Variants of a minibinder against a Paracoccaceae heme-binding protein

The starting design was a 65-residue minibinder, modelled with its first strand paired alongside a strand of the target, a heme-binding protein from Paracoccaceae, and its first helix resting on the adjoining, largely nonpolar surface. All structures and binding outcomes described here were predicted by computation, and none rested on experimental measurement.

Target sequence: MDGVAAQTLDFAVDKAFTAATMRRSTLDFCVRMNSTDERRAGLANRHRLITWEGGLPIVHNGIIVGGVGVSGVQGHEDVECAQAALHSLGLGNGT

Starting design: PPPPRRLIHIPVDDDEVAERIIRWLRELARREPNPVILVEAGDEVVLVAGDVQYVLLRRRRRRRQ

This is the structural model for those sequences.
Amino acid sequence: MDGVAAQTLDFAVDKAFTAATMRRSTLDFCVRMNSTDERRAGLANRHRLITWEGGLPIVHNGIIVGGVGVSGVQGHEDVECAQAALHSLGLGNGT
Amino acid sequence: PPPPRRLIHIPVDDDEVAERIIRWLRELARREPNPVILVEAGDEVVLVAGDVQYVLLRRRRRRRQ
């Protein structure tokens, strides 16, 4: 099996990791990576980072304490799900 | 049955936030007619509710005491 379920888990894990370590949503990270041809070319080789929507940092008391990554459907729907989860939890995000 | 269509992965290295998420997951489970909850010794909590799988991972980090 091409690991559809395994890839879905890897995507969610990578989105959460990227958001927590780059301290911004994966969408904002994507925008930053594509802001210039030089940035796109120079940073495209960074491994373990993902530019697909669906990752948000978790902010508590002004500190990033983790991330949330959502996968399984469309990117904007993944972000909405992550935002709804953090809102229900009373936790901040990096929007 | 088919696997959940959506996965929500929540790695957290803060005990207070992890406990808040655990309470939230248990409340979701109370509202779900057929929840599947897997609770491990504080490192991972899994809830399947409808077509969504939630995975909380409490990351252990070395902390200065």

Backbone hydrogen bonds joined binder Leu7, His9, Pro11 and Asp13 to target Ser71, Gly69, Gly67 and Val65, respectively. Along the binder strand, Leu7, His9 and Pro11 faced the target helix bearing Leu9, Ala12, Val13 and Ala16, while Arg6 and Ile8 lay against target Val70 and Cys81. Binder Arg6 also formed a salt bridge with target Asp78. From the binder helix, Val17, Ile21 and Trp24 together covered target His60, Val65, Ala85, Leu89 and Leu91. Each design below carried one edit to the binder and was compared with the current lead, the best design up to that point.

1. L7V shortened a strand residue that had rested against target Leu9 and shared a backbone hydrogen bond with target Ser71. The modelled interface improved over that of the starting design, and this design became the current lead. Val7 kept both interactions and added target Thr8 and Ala12; elsewhere, binder Ile21 gained contact with target Leu91. Valine branches close to the backbone and favors strand conformations, so it probably supported the pairing while fitting more snugly against the target helix.

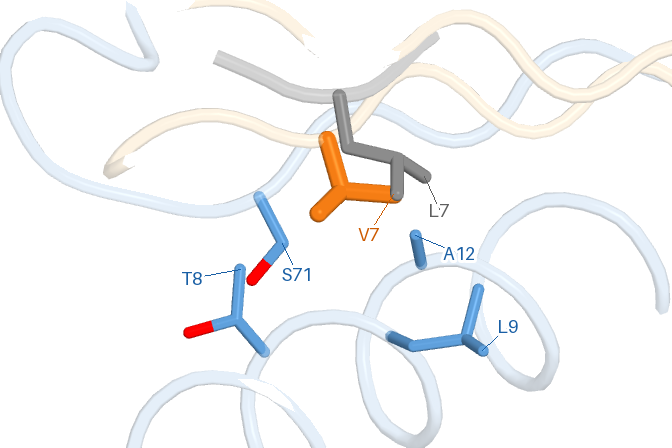
L7V is shown with target Thr8, Leu9, Ala12 and Ser71, with the old side chain gray, the new one orange and target residues blue, as in all close-ups. These views use one predicted model apiece and draw its polar contacts as dashes; the text follows the consensus of the predictions, so the two can differ.

2. I10F placed an aromatic ring at a strand position where isoleucine had only grazed target Ile58, Gly67 and Val68. The design was predicted to bind more tightly and became the current lead, carrying both L7V and I10F. Phe10 settled against target Val68, Ala85 and Leu89. In the binder helix, Arg20 gained a hydrogen bond to the backbone of target Gly90 and Trp24 reached target Ser88, while Ile21 lost its contact with target Leu91. The ring likely filled a nonpolar space between the target's strand and helix that isoleucine could not span.

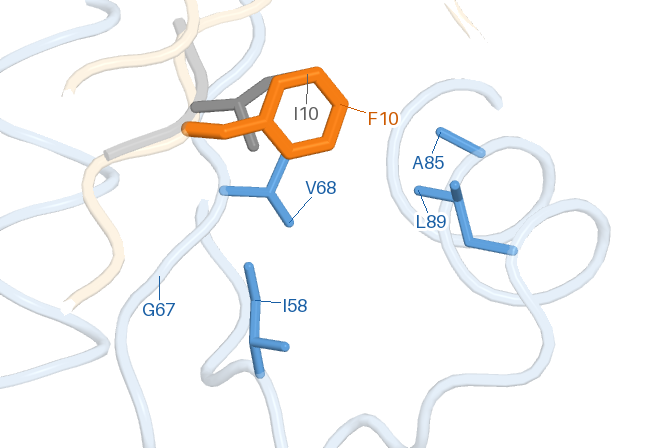
I10F is shown with target Ile58, Gly67, Val68, Ala85 and Leu89.

3. W24V put a small branched side chain in place of the helix tryptophan that lay across target Ala85, Ser88 and Leu89. The modelled interface deteriorated sharply, and the edit was dropped. The binder could no longer be placed reliably on the target, so no new contacts could be assigned. Valine presumably covered too little of the surface that the broad indole ring had occupied.

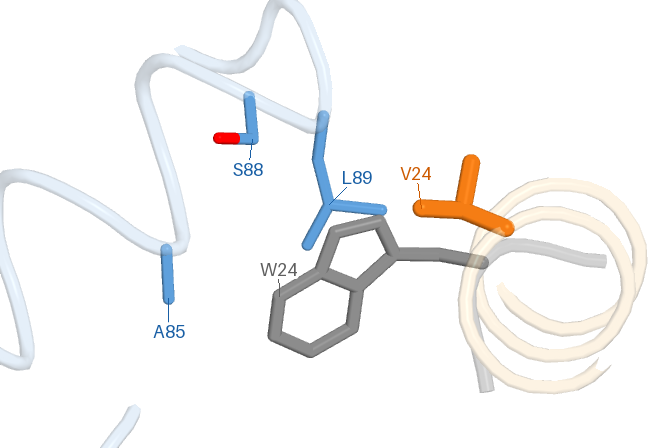
W24V, laid onto the earlier design's pose, is shown with target Ala85, Ser88 and Leu89.

4. P3L changed a proline in the binder's N-terminal loop that had no persistent contact with the target. Predicted binding was essentially unchanged, and the current lead was retained. Leu3 touched target Met1, but a contact between two chain ends, both plausibly mobile, may have been worth little.

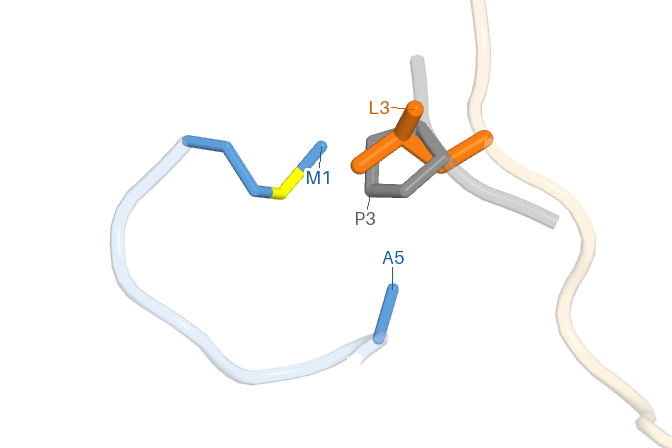
P3L is shown with target Met1 and Ala5.

5. R6K exchanged one long, positively charged side chain for another in the binder strand, where arginine contacted target Val70, Val73 and Cys81. The modelled interface held about level, so the edit was not carried forward. Lys6 met the same target residues, suggesting that its hydrocarbon stem could stand in for that of arginine. The starting design's salt bridge to target Asp78 was already absent from the current lead.

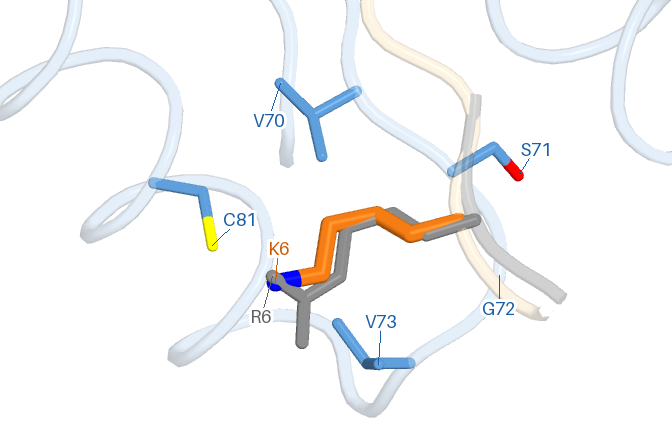
R6K is shown with target Val70, Ser71, Gly72, Val73 and Cys81.

6. V7Q introduced a longer, polar side chain where valine sat against target Thr8, Leu9 and Ala12. This design was predicted to bind more weakly than the current lead, and Val7 stayed. Gln7 preserved the backbone hydrogen bond with target Ser71 and the contact with Leu9, but lost Thr8 and Ala12. Leucine had missed the same residues, which suggested that valine's compact, branched shape mattered beyond its being nonpolar.

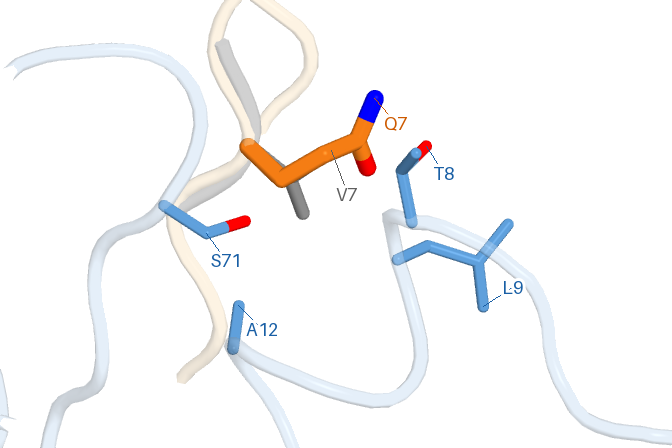
V7Q is shown with target Thr8, Leu9, Ala12 and Ser71.

7. R6A cut the side chain lying along target Val70, Val73 and Cys81 back to a methyl group. There was no appreciable change in predicted binding, and the current lead stood. Ala6 contacted target Gly72 instead, and binder Ile8 lost its contact with target Cys81. Together with R6K, this implied that neither length nor charge was essential here, although the contacts alone did not explain why the losses were tolerated.

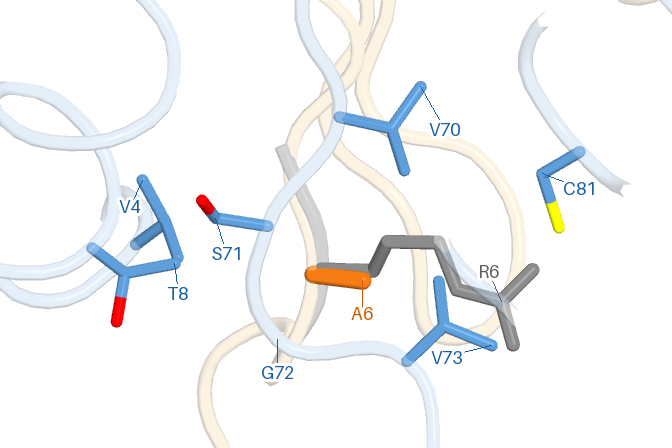
R6A is shown with target Val4, Thr8, Val70, Ser71, Gly72, Val73 and Cys81.

8. R5L replaced the loop arginine just before the binder strand, which had brushed target Thr8, Ser71, Gly72 and Val73. The modelled interface deteriorated, and the edit was set aside. Leu5 made only glancing contact with target Ser71, Gly72 and Val73. So small a difference in contacts did not account for the result; a charged, flexible side chain may simply have suited this edge of the interface better.

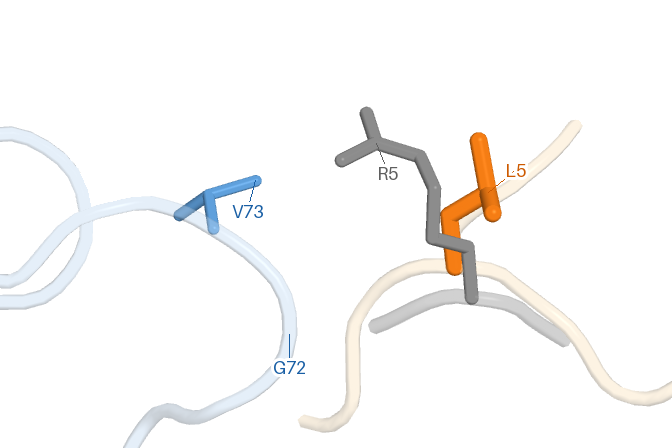
R5L is shown with target Gly72 and Val73.

9. F10S substituted a small polar residue for the strand phenylalanine nestled against target Val68, Ala85 and Leu89. Binding was predicted to be far weaker, and the current lead kept Phe10. No dependable arrangement of the complex emerged. Serine probably left the nonpolar space unfilled and brought a hydroxyl group into surroundings poorly suited to it.

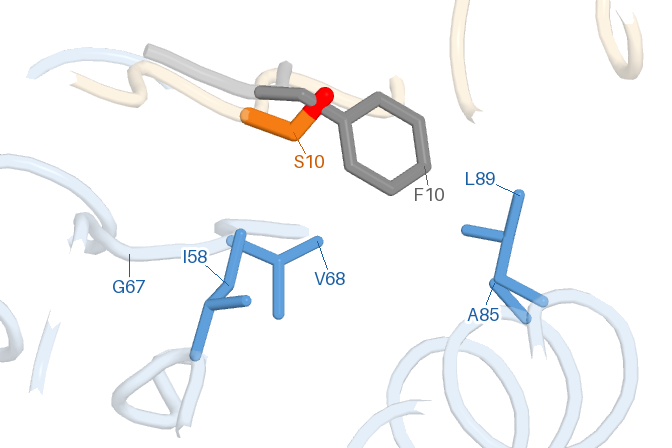
F10S is shown with target Ile58, Gly67, Val68, Ala85 and Leu89.

10. I21F enlarged a helix residue that had leaned on target Leu89. The modelled interface deteriorated greatly, and Ile21 was retained. Phe21 reached target Ile58 and Leu91 as well as Leu89, but the hydrogen bonds from binder Glu16 to target His60 and from binder Arg20 to the backbone of target Gly90 disappeared. Binder Arg6 also parted from target Val73. The ring may have been too bulky for a patch already shared with binder Phe10, gaining local contacts at the cost of shifting the rest of the binder.

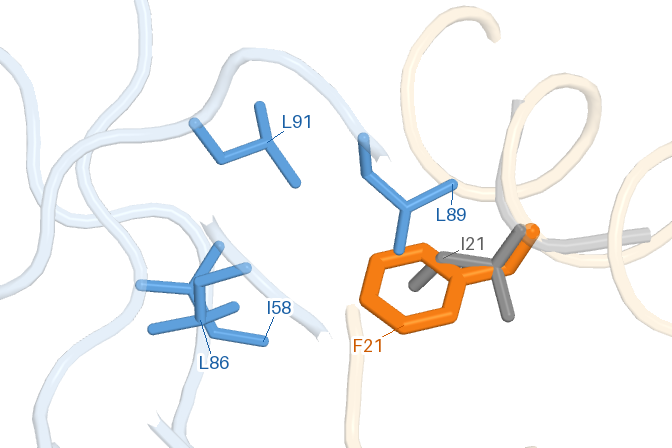
I21F is shown with target Ile58, Leu86, Leu89 and Leu91.

11. R5F put an aromatic ring at the loop position where arginine lightly touched target Thr8, Ser71, Gly72 and Val73. The design was predicted to bind much more weakly and was not taken further. Its position on the target was uncertain, leaving no contacts to interpret. As with R5L, a nonpolar residue had displaced a charged one, so the loss of charge or polarity was a possible common cause, perhaps compounded here by the rigid ring.

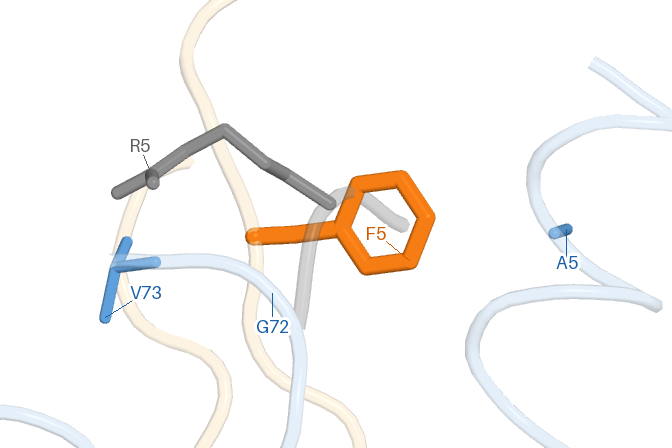
R5F is shown with target Ala5, Gly72 and Val73.

12. D14L replaced an aspartate that contacted target Val65 from the loop between the binder's first strand and helix. A large deterioration of the modelled interface followed, and Asp14 was kept. The binder had no well-defined placement. Although leucine might seem a natural partner for valine, aspartate often stabilizes turns and helix starts, and it may have held this loop in the shape that presented both strand and helix to the target.

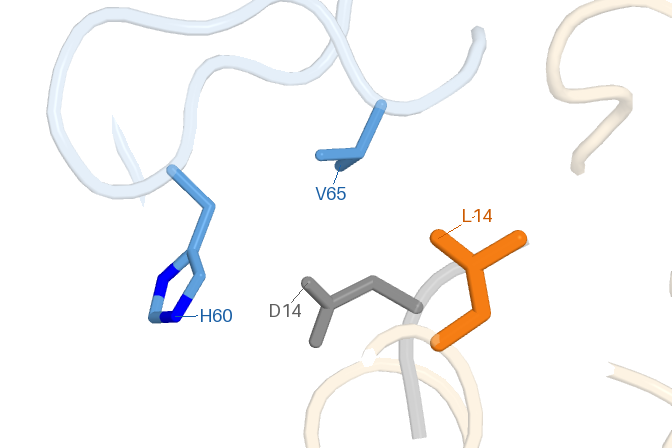
D14L is shown with target His60 and Val65.

13. P3T brought a small polar residue into the N-terminal loop, where proline had made no lasting contact with the target. The modelled interface was about as good as before, and the current lead was unchanged. Thr3 touched target Ala5. Both threonine and leucine had thus added a contact without evident benefit, consistent with a peripheral position.

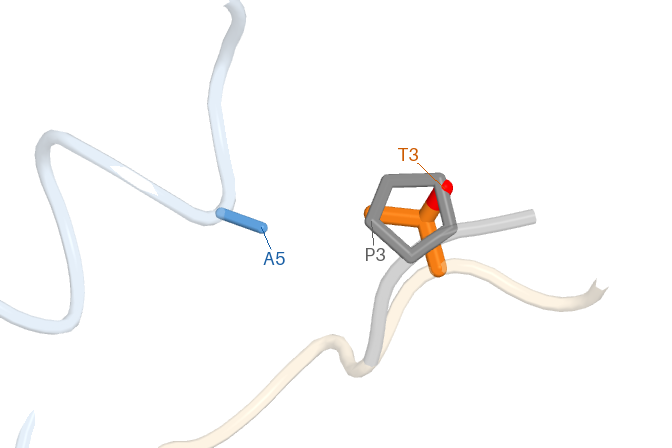
P3T is shown with target Ala5.

14. W24Q exchanged the helix tryptophan covering target Ala85, Ser88 and Leu89 for a flexible amide side chain. Predicted binding weakened severely, and the edit was discarded. The modelling did not settle on a trustworthy complex. Glutamine is generally well accommodated in helices, yet it fared poorly as valine had, pointing to the loss of tryptophan's large, flat surface as the likely cause.

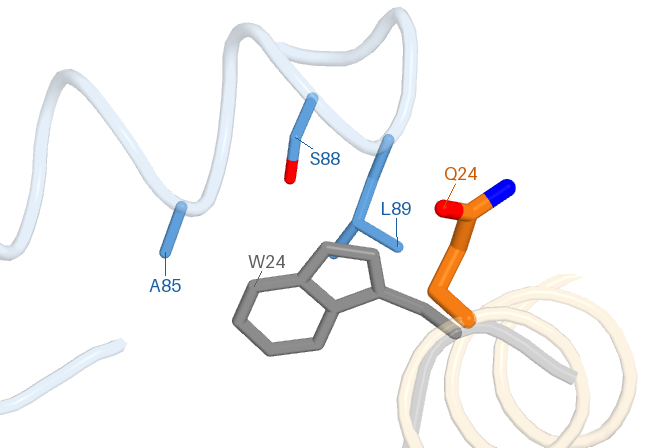
W24Q is shown with target Ala85, Ser88 and Leu89.

15. D13N removed the charge, while nearly preserving the shape, of a loop residue whose backbone was hydrogen-bonded to that of target Val65. The design was predicted to bind about as tightly as the current lead and did not replace it. Asn13 made the same hydrogen bond. Because the interaction ran through the main chain, the side-chain charge probably mattered little.

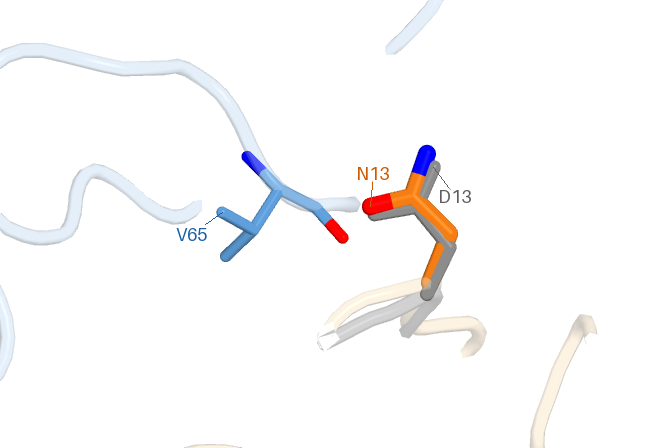
D13N is shown with target Val65.

16. F10Y added a hydroxyl group to the ring that sat against target Val68, Ala85 and Leu89. The modelled interface deteriorated drastically, and Phe10 remained. No binding geometry could be assigned with confidence. The hydroxyl likely lacked either room or a hydrogen-bonding partner. Read alongside the results for isoleucine and serine, this suggested a closely fitted site that preferred a large, wholly nonpolar side chain.

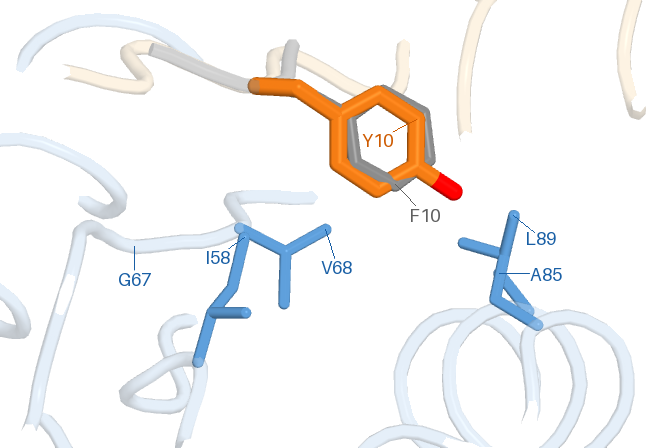
F10Y is shown with target Ile58, Gly67, Val68, Ala85 and Leu89.

The best design overall was design 2, which combined L7V and I10F. It was predicted to bind far more tightly than the starting design, and its interface was modelled with confidence.

Final design: PPPPRRVIHFPVDDDEVAERIIRWLRELARREPNPVILVEAGDEVVLVAGDVQYVLLRRRRRRRQ

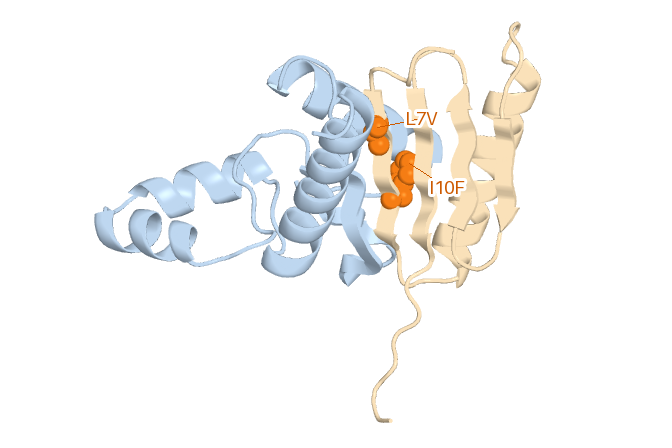
The whole final complex is shown with the target pale blue, the binder pale orange and the side chains changed by L7V and I10F as orange spheres.

For this target, the predictions favored a binder that paired its backbone with the target stretch from Val65 to Ser71 and covered the neighboring nonpolar surface with closely fitting side chains. In the binder, the preferred residues were a compact, branched valine at position 7 against target Thr8, Leu9 and Ala12; a phenylalanine at position 10 against target Val68, Ala85 and Leu89; and a broad tryptophan at position 24 over target Ala85, Ser88 and Leu89. They also favored keeping the binder's moderately sized Ile21 and its charged loop residues Arg5 and Asp14, although the reasons for the loop preferences were less clear. Binder Ile8, His9, Pro11, Glu16, Val17 and Arg20 contributed contacts but were not varied, while positions 3, 6 and 13 tolerated the edits tried without predicted gain. The changes to avoid in the binder, on these predictions, were longer side chains at position 7, small or hydroxyl-bearing ones at 10, aromatic bulk at 21, smaller replacements at 24, and nonpolar replacements at 5 or 14.